User: My target is a tail assembly chaperone from Actinomadura, possibly one domain of it. How does this 64-residue minibinder sit on it?

Target: MATLSFADLKAKAEQAEKEMGLSFIAKDGKELLLRPLLHLSKTELKNALAHVSVIENDDNDFETRLEAVDQMLVVAADRKDAMRKSLADLPTDARMEIFKAWMEAAQGPEASDSTS

Starting design: FDRLFRLRVRFLKLTLIFLEYVKDEEAERIINKISEAFKNGDSEEEIEKLGDKLEKRIERVMSQ

Predicted structure:
Amino acid sequence: MATLSFADLKAKAEQAEKEMGLSFIAKDGKELLLRPLLHLSKTELKNALAHVSVIENDDNDFETRLEAVDQMLVVAADRKDAMRKSLADLPTDARMEIFKAWMEAAQGPEASDSTS
Amino acid sequence: FDRLFRLRVRFLKLTLIFLEYVKDEEAERIINKISEAFKNGDSEEEIEKLGDKLEKRIERVMSQ
Repeated sequence: MATLSFADLKAKAEQAEKEMGLSFIAKDGKELLLRPLLHLSKTELKNALAHVSVIENDDNDFETRLEAVDQMLVVAADRKDAMRKSLADLPTDARMEIFKAWMEAAQGPEASDSTS
Repeated sequence: FDRLFRLRVRFLKLTLIFLEYVKDEEAERIINKISEAFKNGDSEEEIEKLGDKLEKRIERVMSQ
């Protein structure tokens, strides 16, 4: 017998969001979520596309492209100020590592929905 | 910014275009194949070919 509750469905949705995104322990010692692409608002998707275009463009210098990386992470974060403060204190290789991990976690539509 | 990084950024860009502008099941299938190719460590050439296919499909759908 299956029983559905609001609290259970909400907890399942929140857990699924965490499994599709990247959990990050911010500078303040608290967790934030770098959300998957499907959970971004329309405005956030437009901003993300603009930032990724800057990152991809070899005509932009390294610092400009790295700033766009930071902006992508802030767009994805559910706690944006916490993300900004963490990135400000991290060296280049750490910021790039977070971005690479987030891209790997966040790319693609709902993988759990791919029934053949 | 090595070749693998560039391929991931390209794929991110194409996925964002798909999510914002494109409703197409074939493009979605290609996106899933690319995601699996990265996960499985497939060759950069195979990933690039899938990316070309995705880009072509998106362009075709957006021109309709």

Model: Its first helix lies against a mostly helical surface. Binder Phe5, Val9, Leu12 and Leu16 meet hydrophobic target residues, including Leu37, Val52, Ile55 and Met103. Binder Arg6 and Lys13 form salt bridges with target Asp58 and Glu56, respectively. All structures and binding outcomes here are computed predictions, not measurements. Each mutant is compared with its parent, the best design so far.

User: What happens with binder Arg6 to Leu and Leu16 to Arg?

Model: Computed binding drops sharply, and no reliable pose emerges. Leu16 sits among target Leu37, Ala48, Leu49 and Val52, where a charge is probably unwelcome, but Arg6's salt bridge is removed too.

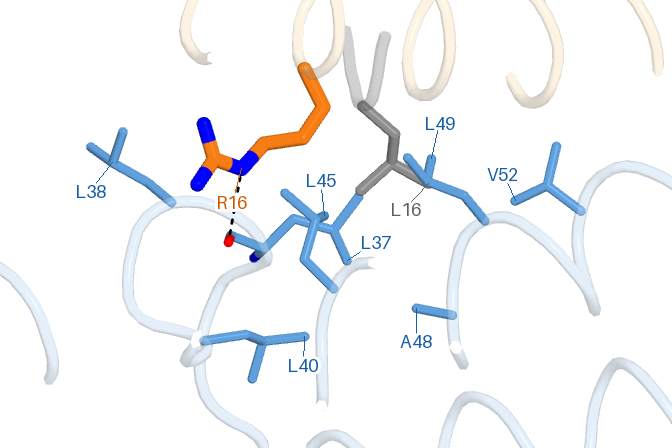
Leu16 to Arg near target Leu37, Leu49 and Val52, with the old side chain gray, the new orange and target residues blue. The close-ups each come from a single predicted structure, whose polar contacts are dashed; the text counts only contacts that most of the models share.

User: And Phe5 to Arg?

Model: This mutant is predicted to bind far worse and cannot be placed confidently. The parent's ring lies against target Ile55, Met96, Phe99, Lys100 and Met103, a largely nonpolar patch that likely cannot compensate arginine for losing water.

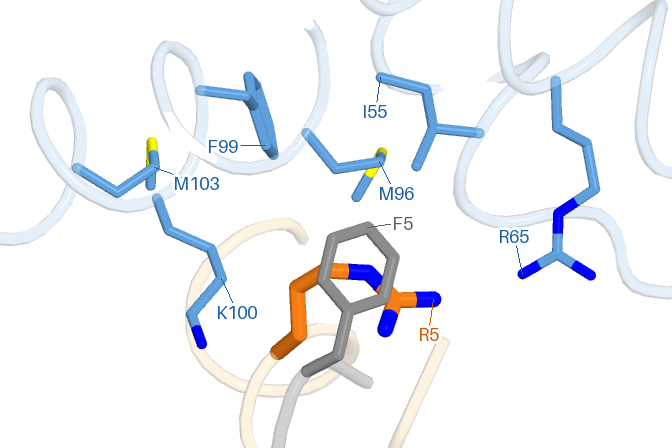
Phe5 to Arg near target Met96, Phe99 and Met103.

User: What about Leu16 to Phe?

Model: It underperforms badly in silico. The ring reaches target Leu45 and Met72 but loses Leu49, the pose shifts, and binder Leu12 leaves target Met72. Hydrophobicity alone seems insufficient here, since extra bulk may unseat the helix.

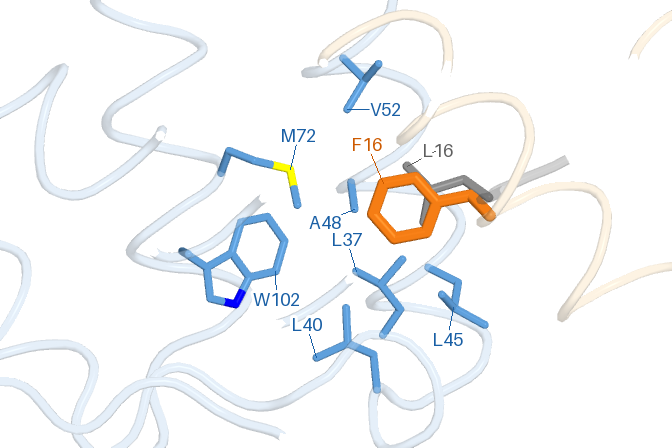
Leu16 to Phe among target Leu37, Leu45, Val52 and Met72.

User: Arg8 to Gln with Ile31 to Val?

Model: The modelled interface deteriorates severely, leaving no dependable pose. Arg8 contacts target Met103 and makes a backbone hydrogen bond to Gln107, while Ile31, in the second helix, has no steady target contact. Either altered contacts or altered binder packing could be responsible.

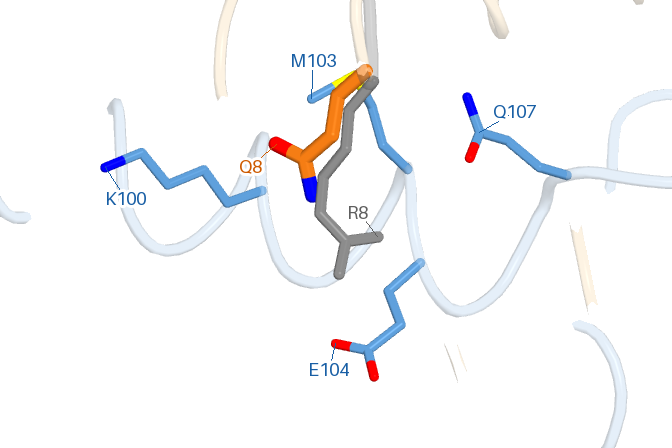
Arg8 to Gln, overlaid on the parent's pose, near target Met103 and Gln107.

User: Phe11 to His and Leu19 to Asp?

Model: Computed binding goes down. His11 keeps the contact with target Gln107, but Asp19 gives up target Leu37 and only grazes Leu38 and Leu45. A carboxylate plausibly suits those leucines poorly, though its effect is not isolated.

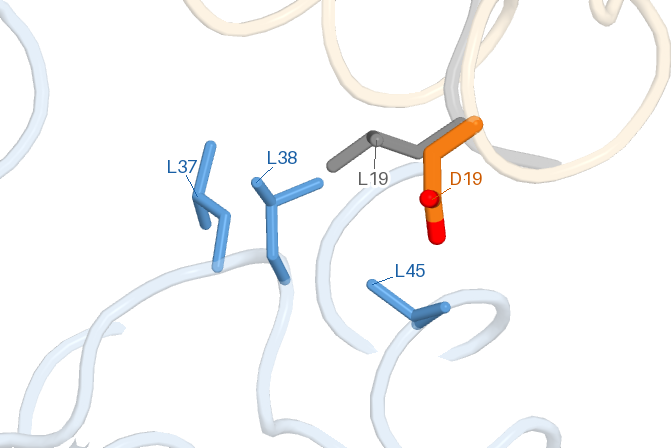
Leu19 to Asp beside target Leu37, Leu38 and Leu45.

User: How about Phe11 to Leu with Ile31 to Asn?

Model: The pair is predicted to bind worse. Leu11 makes less contact with target Gln107, and position 31 still has no steady partner. Polar asparagine might disturb the binder's own packing, but the contacts leave the cause open.

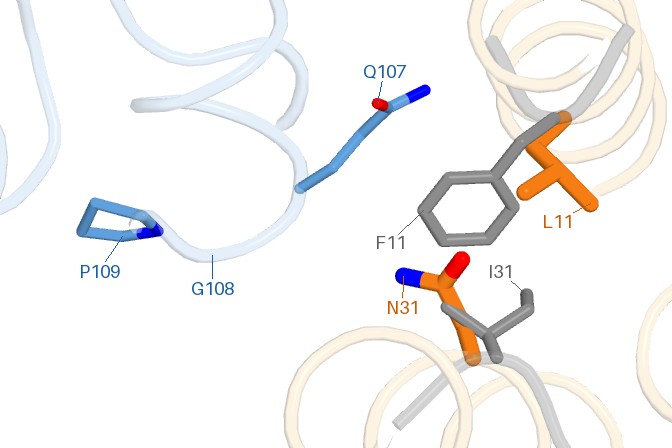
Phe11 to Leu and Ile31 to Asn, with target Gln107, Gly108 and Pro109.

User: Arg6 to Tyr and Lys13 to Val?

Model: Predicted binding falls steeply, with no trustworthy pose. Neither replacement is charged, so the salt bridges to target Asp58 and Glu56 cannot form. That may explain the loss, although the two effects cannot be separated.

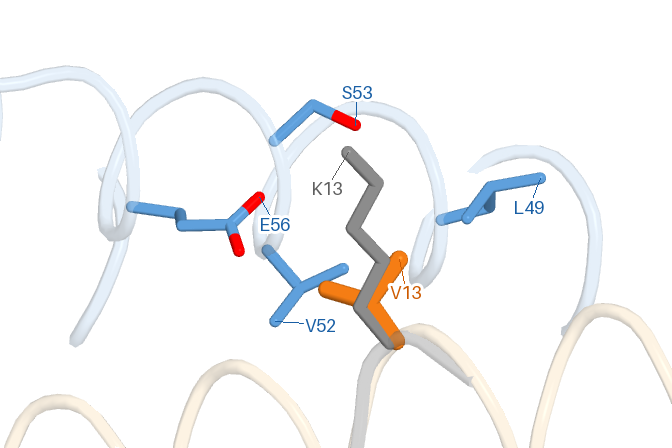
Lys13 to Val, overlaid on the parent's pose, near target Val52 and Glu56.

User: What does Val9 to Leu do?

Model: Computed binding is about the same, so the parent stays. Leucine keeps target Ile55 and Glu56 and trades Met103 for Val52 and Phe99, while binder Phe5 loses target Ile55. These changes may cancel.

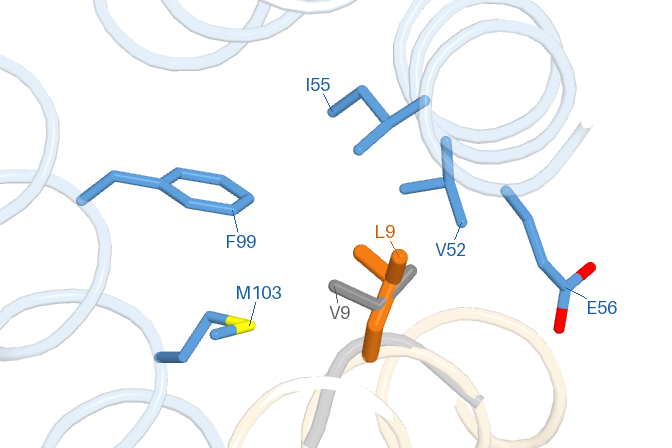
Val9 to Leu among target Val52, Ile55, Glu56 and Phe99.

User: Arg3 to Lys with Glu20 to Leu?

Model: The modelled interface improves, and this mutant becomes the parent. Glu20 touched only target Lys46, whereas Leu20 adds target Leu45 and Leu49. Binder Leu16 also gains target Leu45. Position 3 has no steady contact either way, so wider hydrophobic coverage is the likelier, though unproven, explanation.

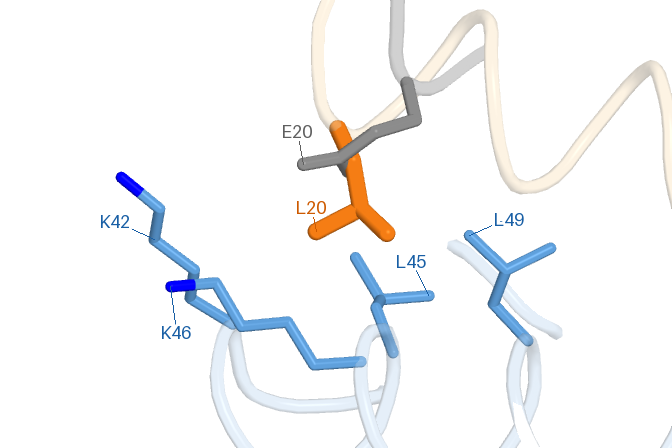
Glu20 to Leu beside target Leu45, Lys46 and Leu49.

User: Phe11 to Asn and Glu25 to Phe?

Model: It roughly matches the parent in silico and is not kept. Asn11 loses target Gln107, and position 25 makes no steady contact before or after. This suggests that Phe11's contact is dispensable.

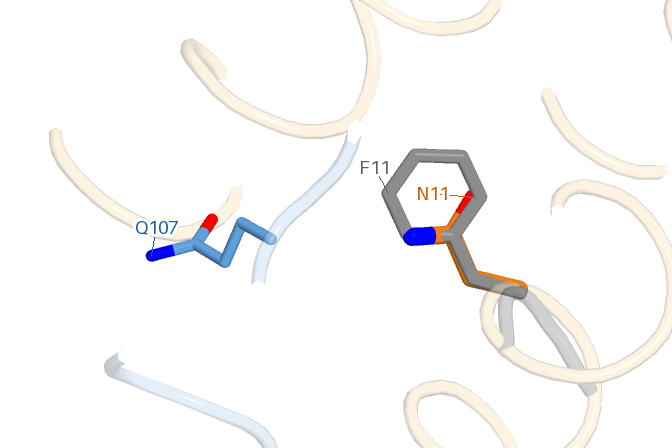
Phe11 to Asn, with target Gln107.

User: And Phe1 to Leu with Tyr21 to Asp?

Model: Predicted binding hardly moves, so neither carries forward. Leu1 keeps target Met96 but loses Phe62 and Arg65, and Asp21 drops faint contacts with target Lys46 and Leu49. Neither ring appears essential.

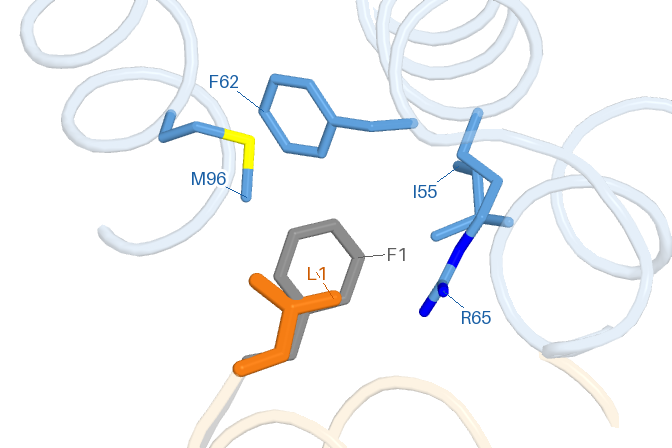
Phe1 to Leu near target Phe62, Arg65 and Met96.

User: Ser35 to Glu and Gly51 to Ile?

Model: This mutant outperforms the parent in silico and replaces it. In the second helix, Ser35 hydrogen-bonded to target Gln107's backbone. Glu35 rests against that residue and bonds to target Gly108's backbone, while binder Arg8 loses its Gln107 contacts. Position 51 has no steady target contact, but replacing flexible glycine could stabilize the third helix. Either substitution might contribute.

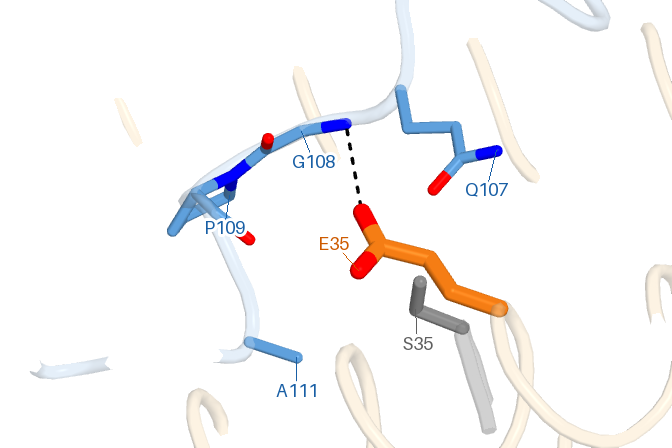
Ser35 to Glu beside target Gln107 and Gly108.

User: Arg10 to Lys with Lys13 to Asn?

Model: The modelled interface deteriorates. Position 10 only brushes target Glu56 in either form. Asn13 retains target Val52 but replaces the Glu56 salt bridge with a hydrogen bond, so lost charge pairing is a plausible cause.

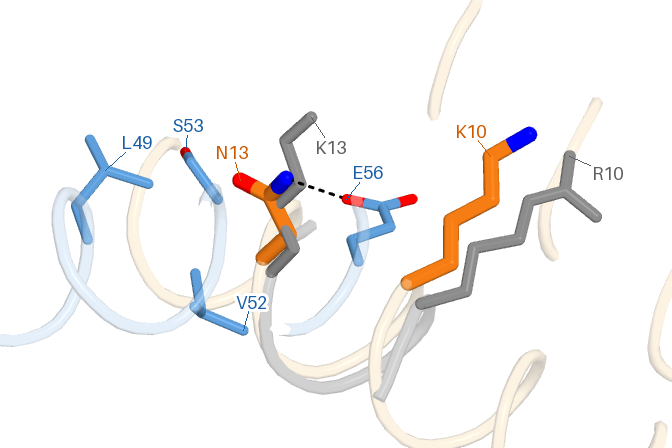
Lys13 to Asn and Arg10 to Lys near target Val52 and Glu56.

User: What about Phe1 to Leu with Phe5 to Ile?

Model: Computed binding stays roughly level, and the parent stands. Both contacts thin out, with Leu1 skimming target Arg65 and Met96, and Ile5 skimming target Met96 and Met103. Given the arginine result, position 5 seems to need nonpolar character more than a ring.

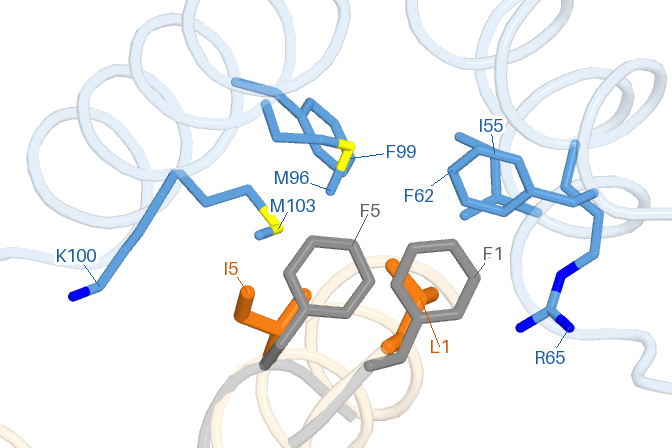
Phe5 to Ile and Phe1 to Leu near target Arg65, Met96 and Met103.

User: Phe1 to Met?

Model: It is predicted to bind better and becomes the parent. Met1, in the terminal loop, keeps only target Met96. Binder Arg8 regains hydrogen bonds with target Gln107 but loses a salt bridge to Glu104. Leucine also retained Met96, so local contacts do not explain the gain.

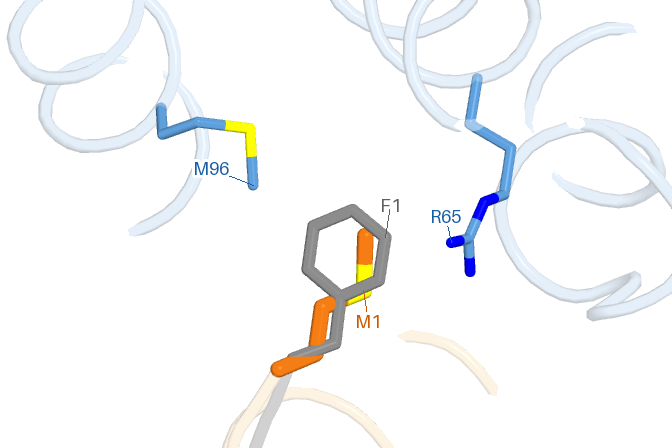
Phe1 to Met near target Arg65 and Met96, with the old binder overlaid on the new pose.

User: Lys13 to Ser and Glu28 to Asn?

Model: Computed binding goes down steeply. Ser13 keeps target Val52 but offers Glu56 only a hydrogen bond, and Asn28, in the second helix, grazes target Asp113. Binder Arg8 also loses backbone hydrogen bonds involving target Gln107 and Gly108. The missing salt bridge is again a suspect.

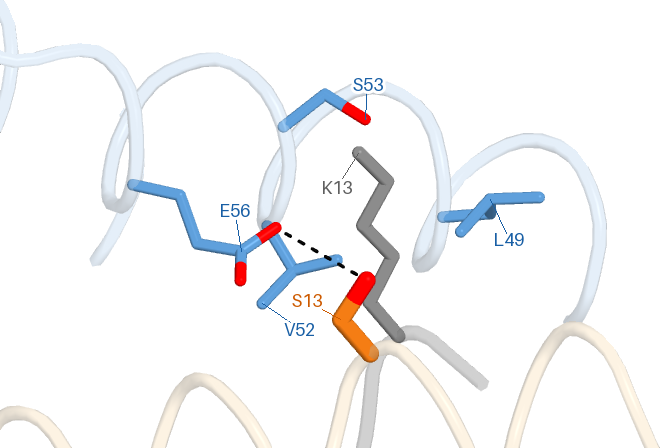
Lys13 to Ser near target Val52 and Glu56.

User: Arg8 to Tyr with Phe11 to Tyr?

Model: This one underperforms in silico. Tyr11 still meets target Gln107. Tyr8 keeps target Met103 and hydrogen-bonds to Glu104, but lacks arginine's bonds to target Gln107 and Gly108. Binder Phe38 and Lys39 also lose contact there, suggesting a looser hold on that stretch.

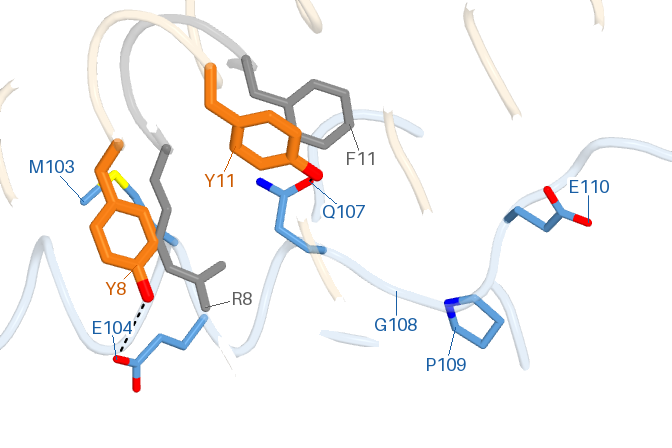
Arg8 to Tyr and Phe11 to Tyr near target Glu104, Gln107 and Gly108.

User: Arg6 to Lys and Ile30 to Leu?

Model: Predicted binding is essentially unchanged, and the parent remains. Lys6 only brushes target Asp58, and position 30 has no steady target contact either way. Arg6's salt bridge therefore looks expendable.

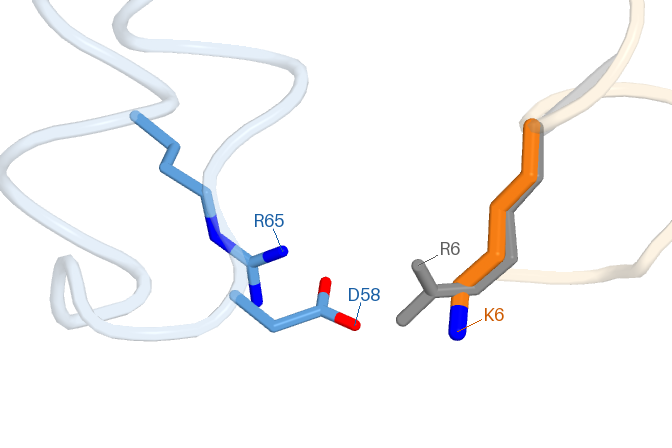
Arg6 to Lys near target Asp58 and Arg65.

User: Which design comes out best overall?

Model: The one carrying Phe1 to Met, Arg3 to Lys, Glu20 to Leu, Ser35 to Glu and Gly51 to Ile. It is predicted to bind far better than the start, with a confidently modelled interface.

Final design: MDKLFRLRVRFLKLTLIFLLYVKDEEAERIINKIEEAFKNGDSEEEIEKLIDKLEKRIERVMSQ

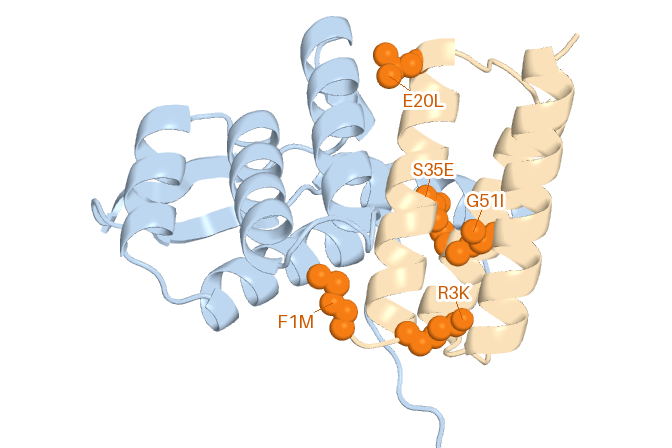
The final complex, with the target pale blue, the binder pale orange and side chains changed from the start as orange spheres.

User: What does this target want from a binder?

Model: The predictions favor a helix with a nonpolar face. Binder positions 5, 9 and 12 cover the patch around target Phe99 and Met103, while leucines at 16, 19 and 20 cover target Leu37, Leu45 and Leu49. Methionine is preferred at position 1.

Around that face, they favor Lys13 paired with target Glu56 and Arg8 bonded to target Gln107 and Gly108, along with binder Glu35 and Ile51 together. These preferences, like those at 19 and 20, rest on paired substitutions. The predictions argue against charge at 5, a bulky ring at 16 and, less certainly, charge at 16 or 19, a neutral residue at 13, or replacing Arg8.